# Shaping a minibinder for an Aha1-like domain

The target is Activator of Hsp90 ATPase homologue 1/2-like C-terminal domain-containing protein: MNQKTKIKRNLEDKSITVSREFKAPLELVWRAYTEEEFLNQWWGPSPWRVETKSMDFREGGYWHYAMVGPENQRHWARMNYIKINKHKKFDMEDLFCDETGNIDGKLPTSKGEAIFTKTESGTNVDFKLKYPTQEALNQIIEMGFEQGISQCSDQLEVLLSKLVK

The starting binder has 70 residues: MKRTRSFKMKVNGKTYRVEITDDEDEDGEETQEIEVFDEDDNLVEHLKLTGEQEPILFYEIIDIHYRLAQ

The target site combines nonpolar side chains (P45, W48, M67, F96, L107, I140, M143, F145) with polar ones (Q73, H75, D104, K106, E142, Q151). The binder meets it with its helix, the preceding loop and its first strand.

All structures and binding effects here are computed by a model, not measured. Each round changes the template, the best design so far. Residues belong to the binder unless marked as the target's.

## Round 1: R5->L/L57->V/D63->G

How would R5->L/L57->V/D63->G change engagement with the target?

Result: Predicted engagement weakens greatly. In the template, strand residue R5 hydrogen-bonds to target E142's backbone and helix residue D63 to target H75, while L57 is peripheral. The variant cannot be placed reliably, but neither leucine nor glycine can supply those side-chain bonds.

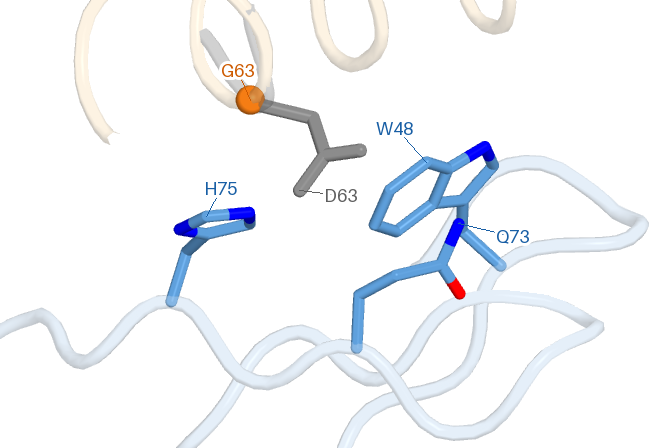
D63->G laid onto the template's pose, with the old side chain gray, the new residue orange and target W48, Q73 and H75 blue. These views use one predicted model apiece and draw its polar contacts as dashes; only those that persist from model to model count as bonds in the text.

## Round 2: N12->Y/Q53->I/I61->Y

What does N12->Y/Q53->I/I61->Y do to binding?

Result: Predicted binding weakens sharply. Loop residues N12 and Q53 only graze the target, whereas helix residue I61 rests against target M143. Tyrosine might crowd that spot, though the variant's placement is too uncertain to tell.

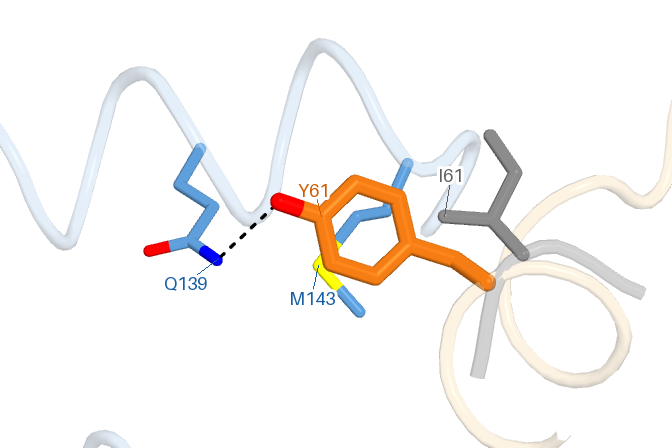
I61->Y beside target Q139 and M143.

## Round 3: F58->I/I61->L/I62->F

Is F58->I/I61->L/I62->F worth synthesizing for tighter binding?

Result: No, it is predicted to bind far worse. Within the helix, position 58 loses target F96 and I140, position 62 trades target H75 for I140, and L61 keeps target M143. Moving the aromatic ring along the helix may spoil the fit.

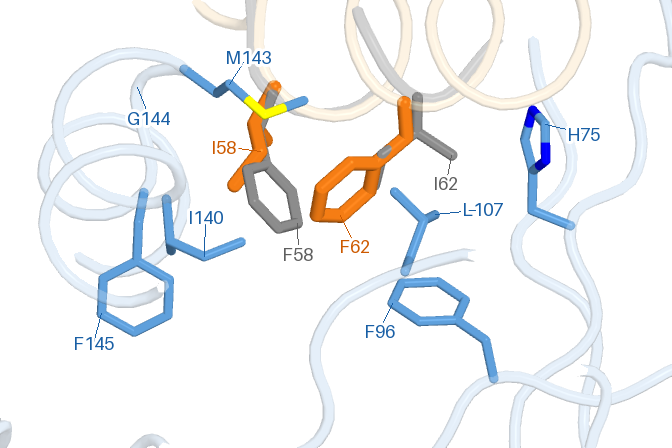
F58->I/I62->F among target H75, F96, I140 and M143.

## Round 4: I56->S/E60->T/H65->F

How would I56->S/E60->T/H65->F change engagement?

Result: Modelled engagement strengthens, and this becomes the template. Loop residue 56 eases away from target P45, W48 and Q151, while D63 gains target W48 and a hydrogen bond to target Q73. F65 loses histidine's hydrogen bond but stays against target K106 and L107; T60 remains peripheral. A smaller residue 56 may let the helix settle better.

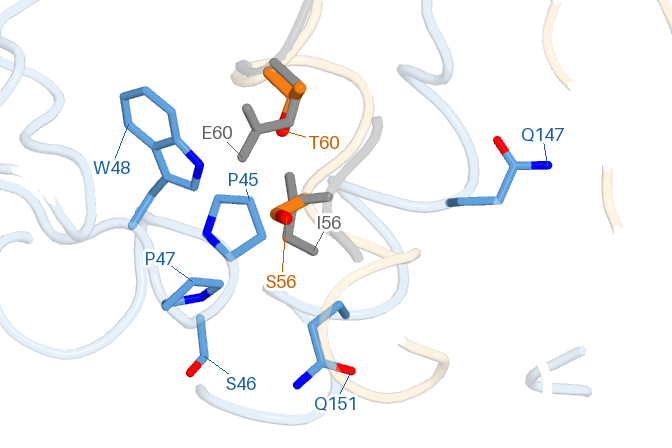
I56->S/E60->T near target P45, W48 and Q151.

## Round 5: S56->K/L57->F/Y59->F

What does S56->K/L57->F/Y59->F do to binding?

Result: It weakens predicted binding. K56 reaches target P47, F57 adds target G144, and F59 keeps tyrosine's partners. However, F58 loses target I140 and its backbone hydrogen bond to target M143, suggesting that the helix's start is displaced.

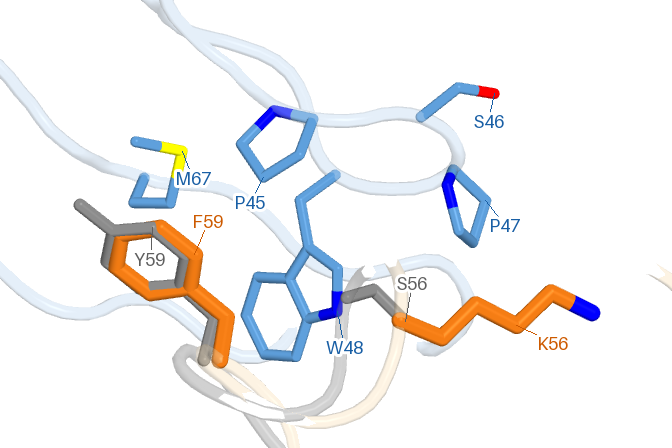
S56->K/Y59->F near target P47, W48 and M67.

## Round 6: S56->E/I62->M/F65->I

Is S56->E/I62->M/F65->I worth making for tighter binding?

Result: Probably not; predicted binding looks unchanged. E56 gains target P47 and W48, M62 loses target M143, and I65 exchanges target K106 for M143. These shifts may offset one another.

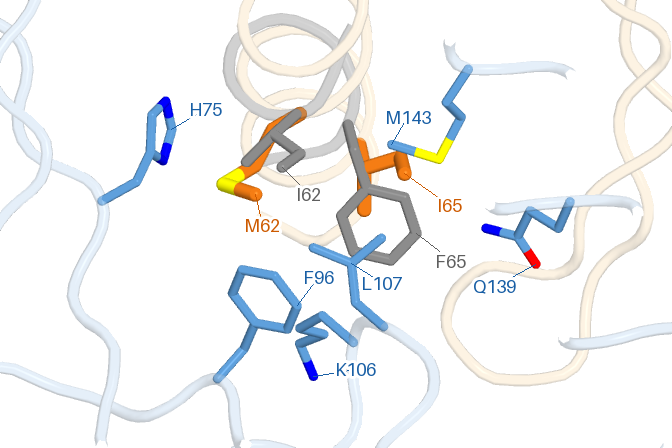
I62->M/F65->I near target F96, K106, L107 and M143.

## Round 7: R5->F/F7->N/D63->T

How would R5->F/F7->N/D63->T change engagement?

Result: Computed engagement falls steeply. N7 takes over R5's hydrogen bonding to target E142's backbone but lacks phenylalanine's contact with target M143. T63 still bonds to target H75 yet loses target W48 and Q73. Hydrogen bonds alone apparently cannot replace the surrounding packing.

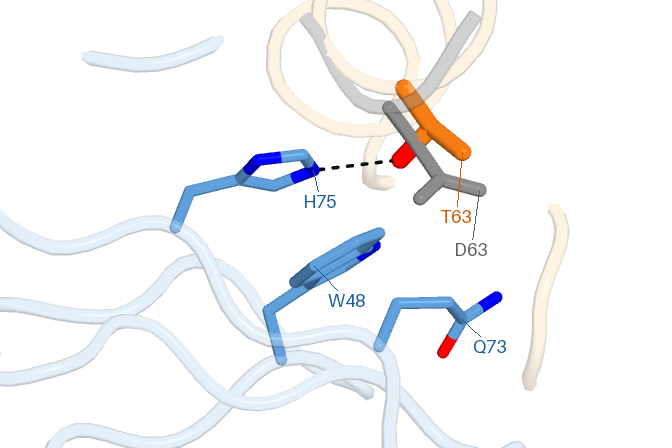
D63->T beside target W48, Q73 and H75.

## Round 8: S6->A/F7->L/N12->L

What does S6->A/F7->L/N12->L do to binding?

Result: Binding is expected to weaken. L7 keeps target E142 but misses target M143, perhaps lacking the ring's reach. Nonpolar L12 gives up a hydrogen bond to target K106, and position 6 has no lasting contact either way.

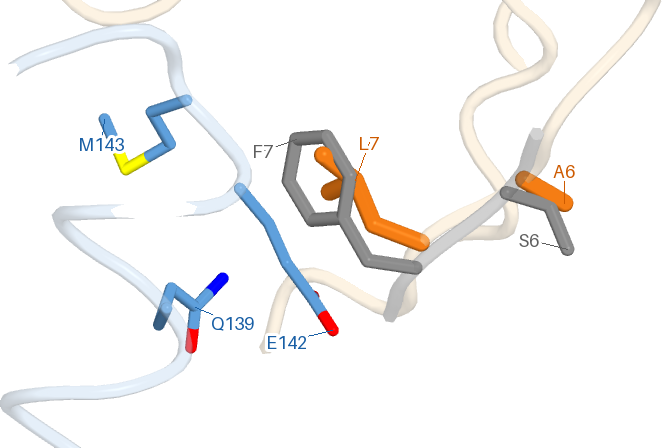
S6->A/F7->L near target Q139, E142 and M143.

## Round 9: F7->H/N12->H/I61->M

Is F7->H/N12->H/I61->M worth synthesizing for higher affinity?

Result: No, the model expects weaker binding. M61 retains target M143, but H7 loses it, and hydrogen bonds from positions 5 and 12 disappear. A polar ring probably suits that methionine less than phenylalanine does.

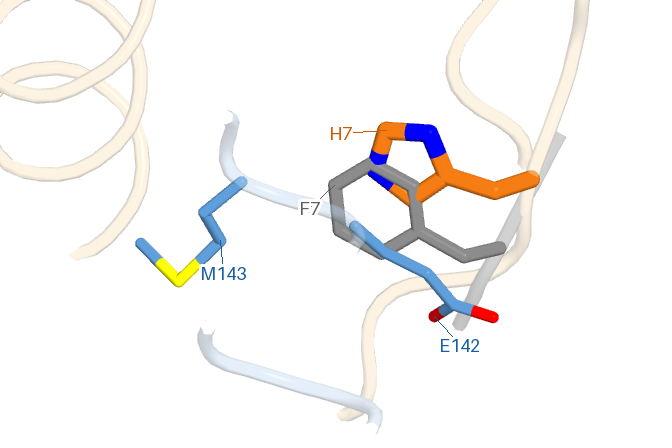
F7->H beside target E142 and M143.

## Round 10: P55->A/S56->N/Y59->R

How would P55->A/S56->N/Y59->R change engagement?

Result: It weakens predicted engagement. A55 keeps target Q151 and N56 meets target W48, but R59 loses target P45. Arginine's charge may sit poorly against target W48 and M67, and removing proline may loosen the loop.

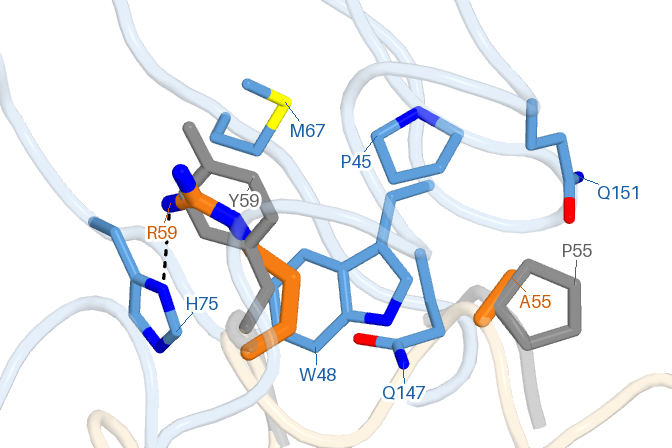
P55->A/Y59->R near target P45, W48, M67 and Q151.

## Round 11: M1->G/F58->Y/Y59->W

What does M1->G/F58->Y/Y59->W do to binding?

Result: Predicted binding strengthens, and all three changes enter the template. W59 keeps target P45, W48 and M67 and extends to target H75 and F96. Y58 retains most of phenylalanine's contacts, and position 1 stays off the interface. The broader indole plausibly fills the site better, although its contribution is not isolated.

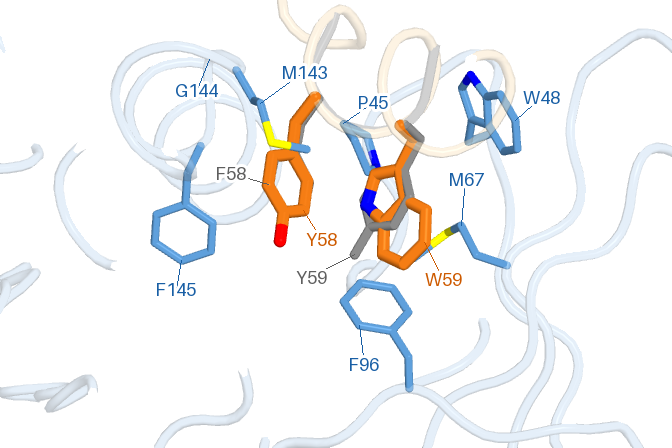
F58->Y/Y59->W among target W48, M67, F96 and M143.

## Round 12: H46->E/Q53->E/F65->Y

Is H46->E/Q53->E/F65->Y worth making for tighter binding?

Result: No, it is predicted to bind worse. Y65 keeps the ring's contacts and adds a hydrogen bond to target K106's backbone. Binder positions 46, on the fourth strand, and 53 make no stable contact before or after. The contacts leave this decline unexplained.

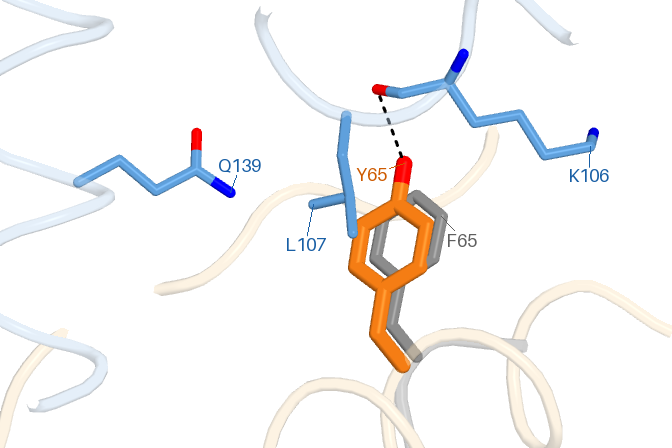
F65->Y beside target K106 and L107.

## Round 13: M9->Q/N12->Q/W59->M

How would M9->Q/N12->Q/W59->M change engagement?

Result: Modelled engagement weakens greatly. M59 no longer reaches target H75 or F96, and R5 loses its hydrogen bond, while positions 9 and 12 remain marginal. A flexible chain probably cannot cover the surface that tryptophan spans.

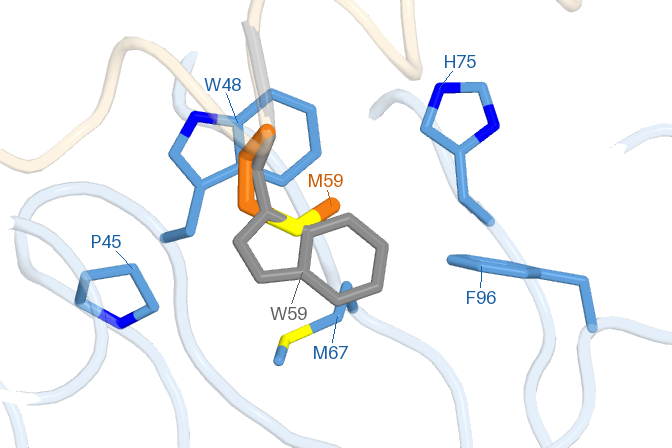
W59->M among target W48, M67, H75 and F96.

## Round 14: M9->S/S56->T/I62->S

What does M9->S/S56->T/I62->S do to binding?

Result: Nothing notable; predicted binding holds steady, and the template stays. S62 keeps target F96 but loses target H75, L107 and M143. Meanwhile, strand residue S9 hydrogen-bonds to target Q139 and T56 meets target P45 and W48, possibly compensating.

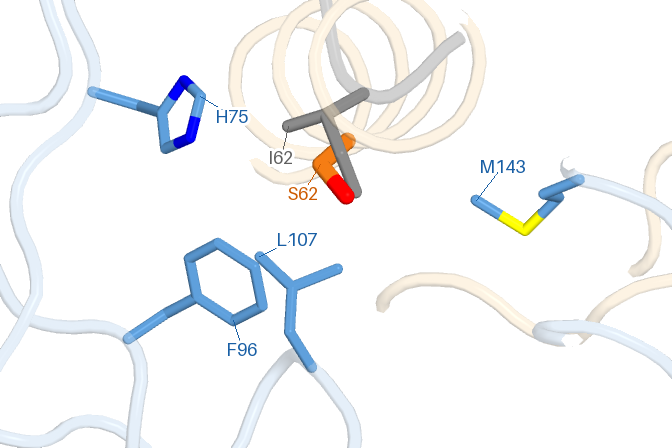
I62->S among target H75, F96, L107 and M143.

## Round 15: Q53->E/S56->G/T60->A

Is Q53->E/S56->G/T60->A worth synthesizing for tighter binding?

Result: Yes, likely; predicted binding improves, making this the template. E53 now lies against target P47, G56's backbone hydrogen-bonds to target W48, and A60 stays peripheral. Glycine may let the loop approach more closely. Q53->E makes no such contact in round 12, so its role seems to depend on context.

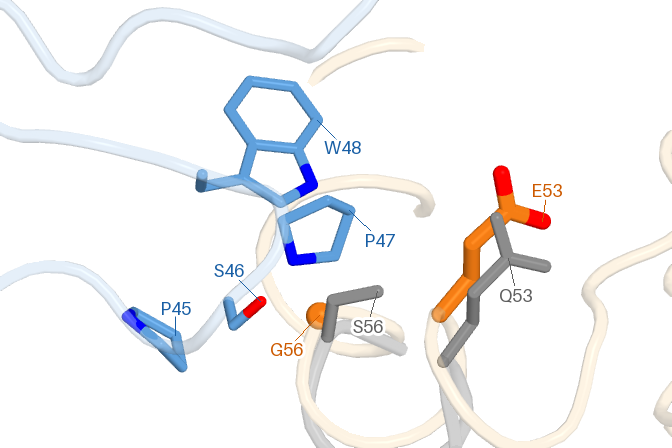
Q53->E/S56->G near target P47 and W48.

## Round 16: M9->N/G56->V/I61->Y

How would M9->N/G56->V/I61->Y change engagement?

Result: Computed engagement drops sharply. V56 touches target P45 and W48 but forfeits the backbone hydrogen bond, and E53 leaves target P47. Y61 still meets target M143, and N9 remains marginal. Added bulk at 56 or 61 may hold the binder away.

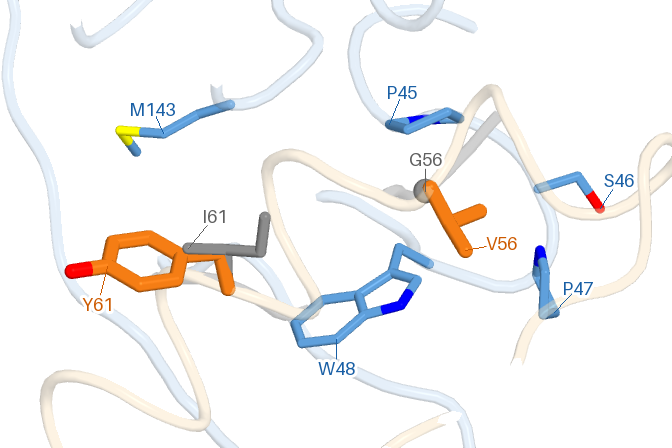
G56->V/I61->Y near target P45, W48 and M143.

## Round 17: S6->W/F7->R/P55->S

What does S6->W/F7->R/P55->S do to binding?

Result: It greatly weakens predicted binding. R7 loses target M143, R5 loses its bond to target E142's backbone, and W6 finds no partner. S55 adds a hydrogen bond to target S46's backbone, apparently too little to offset the strand's losses.

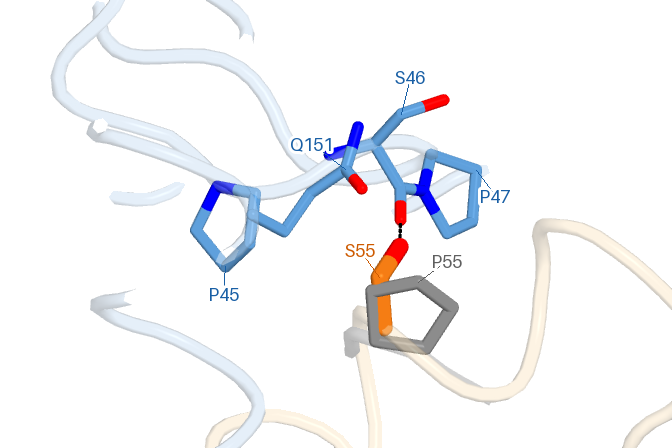
P55->S near target S46 and Q151.

## Round 18: R5->A/D63->S/Y66->E

Is R5->A/D63->S/Y66->E worth making for higher affinity?

Result: No, weaker binding is expected. A5 loses arginine's salt bridge and hydrogen bond with target E142. On the helix, S63 and E66 both bond to target H75, but the former loses target W48 and Q73 and the latter target D104 and L107. These smaller side chains probably cover too little surface.

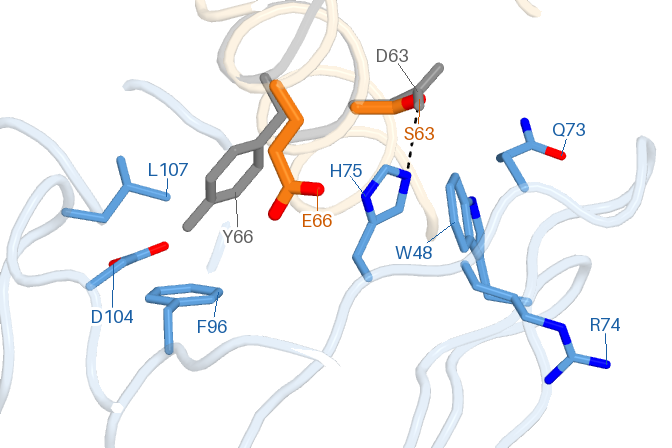
D63->S/Y66->E near target Q73, H75, D104 and L107.

## Round 19: R5->H/P55->L/W59->I

How would R5->H/P55->L/W59->I change engagement?

Result: Predicted engagement becomes far weaker. H5 loses target E142, L55 leaves target Q151, and I59 falls short of target H75 and F96. Y58's backbone bond also disappears, suggesting disruption across strand, loop and helix.

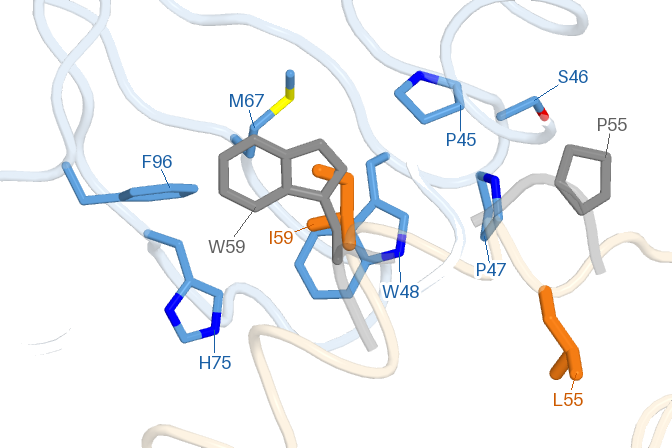
P55->L/W59->I near target P45, W48, H75 and F96.

## The resulting design

The best design is round 15's, predicted to bind far better than the start. It carries M1->G/Q53->E/I56->G/F58->Y/Y59->W/E60->A/H65->F, accumulated in rounds 4, 11 and 15.

Its sequence: GKRTRSFKMKVNGKTYRVEITDDEDEDGEETQEIEVFDEDDNLVEHLKLTGEEEPGLYWAIIDIFYRLAQ

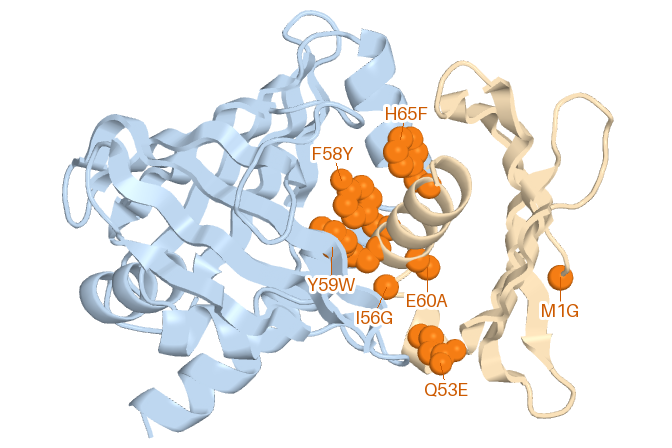
The final complex, with the target pale blue, the binder pale orange and side chains that differ from the start as orange spheres.

## What this target wants

Because changes come in groups, preferences at single positions are inferences. The predictions favor an aromatic helix face: Y58 against target I140, M143 and F145, W59 spanning target W48, M67, H75 and F96, and F65 and Y66 beside target L107. They also favor F7 and I61 against target M143.

For polar anchors, they favor R5 at target E142, D63 at target H75 and Y66's hydroxyl at target D104. In the loop, they prefer proline at 55 and glycine at 56, whose backbone can bond to target W48.

Position 62 tolerates methionine or serine alongside other changes. The predictions discourage nonaromatic residues at 59, tyrosine at 61, and replacing R5, F7, P55 or D63. An added hydrogen bond alone does not ensure better predicted binding.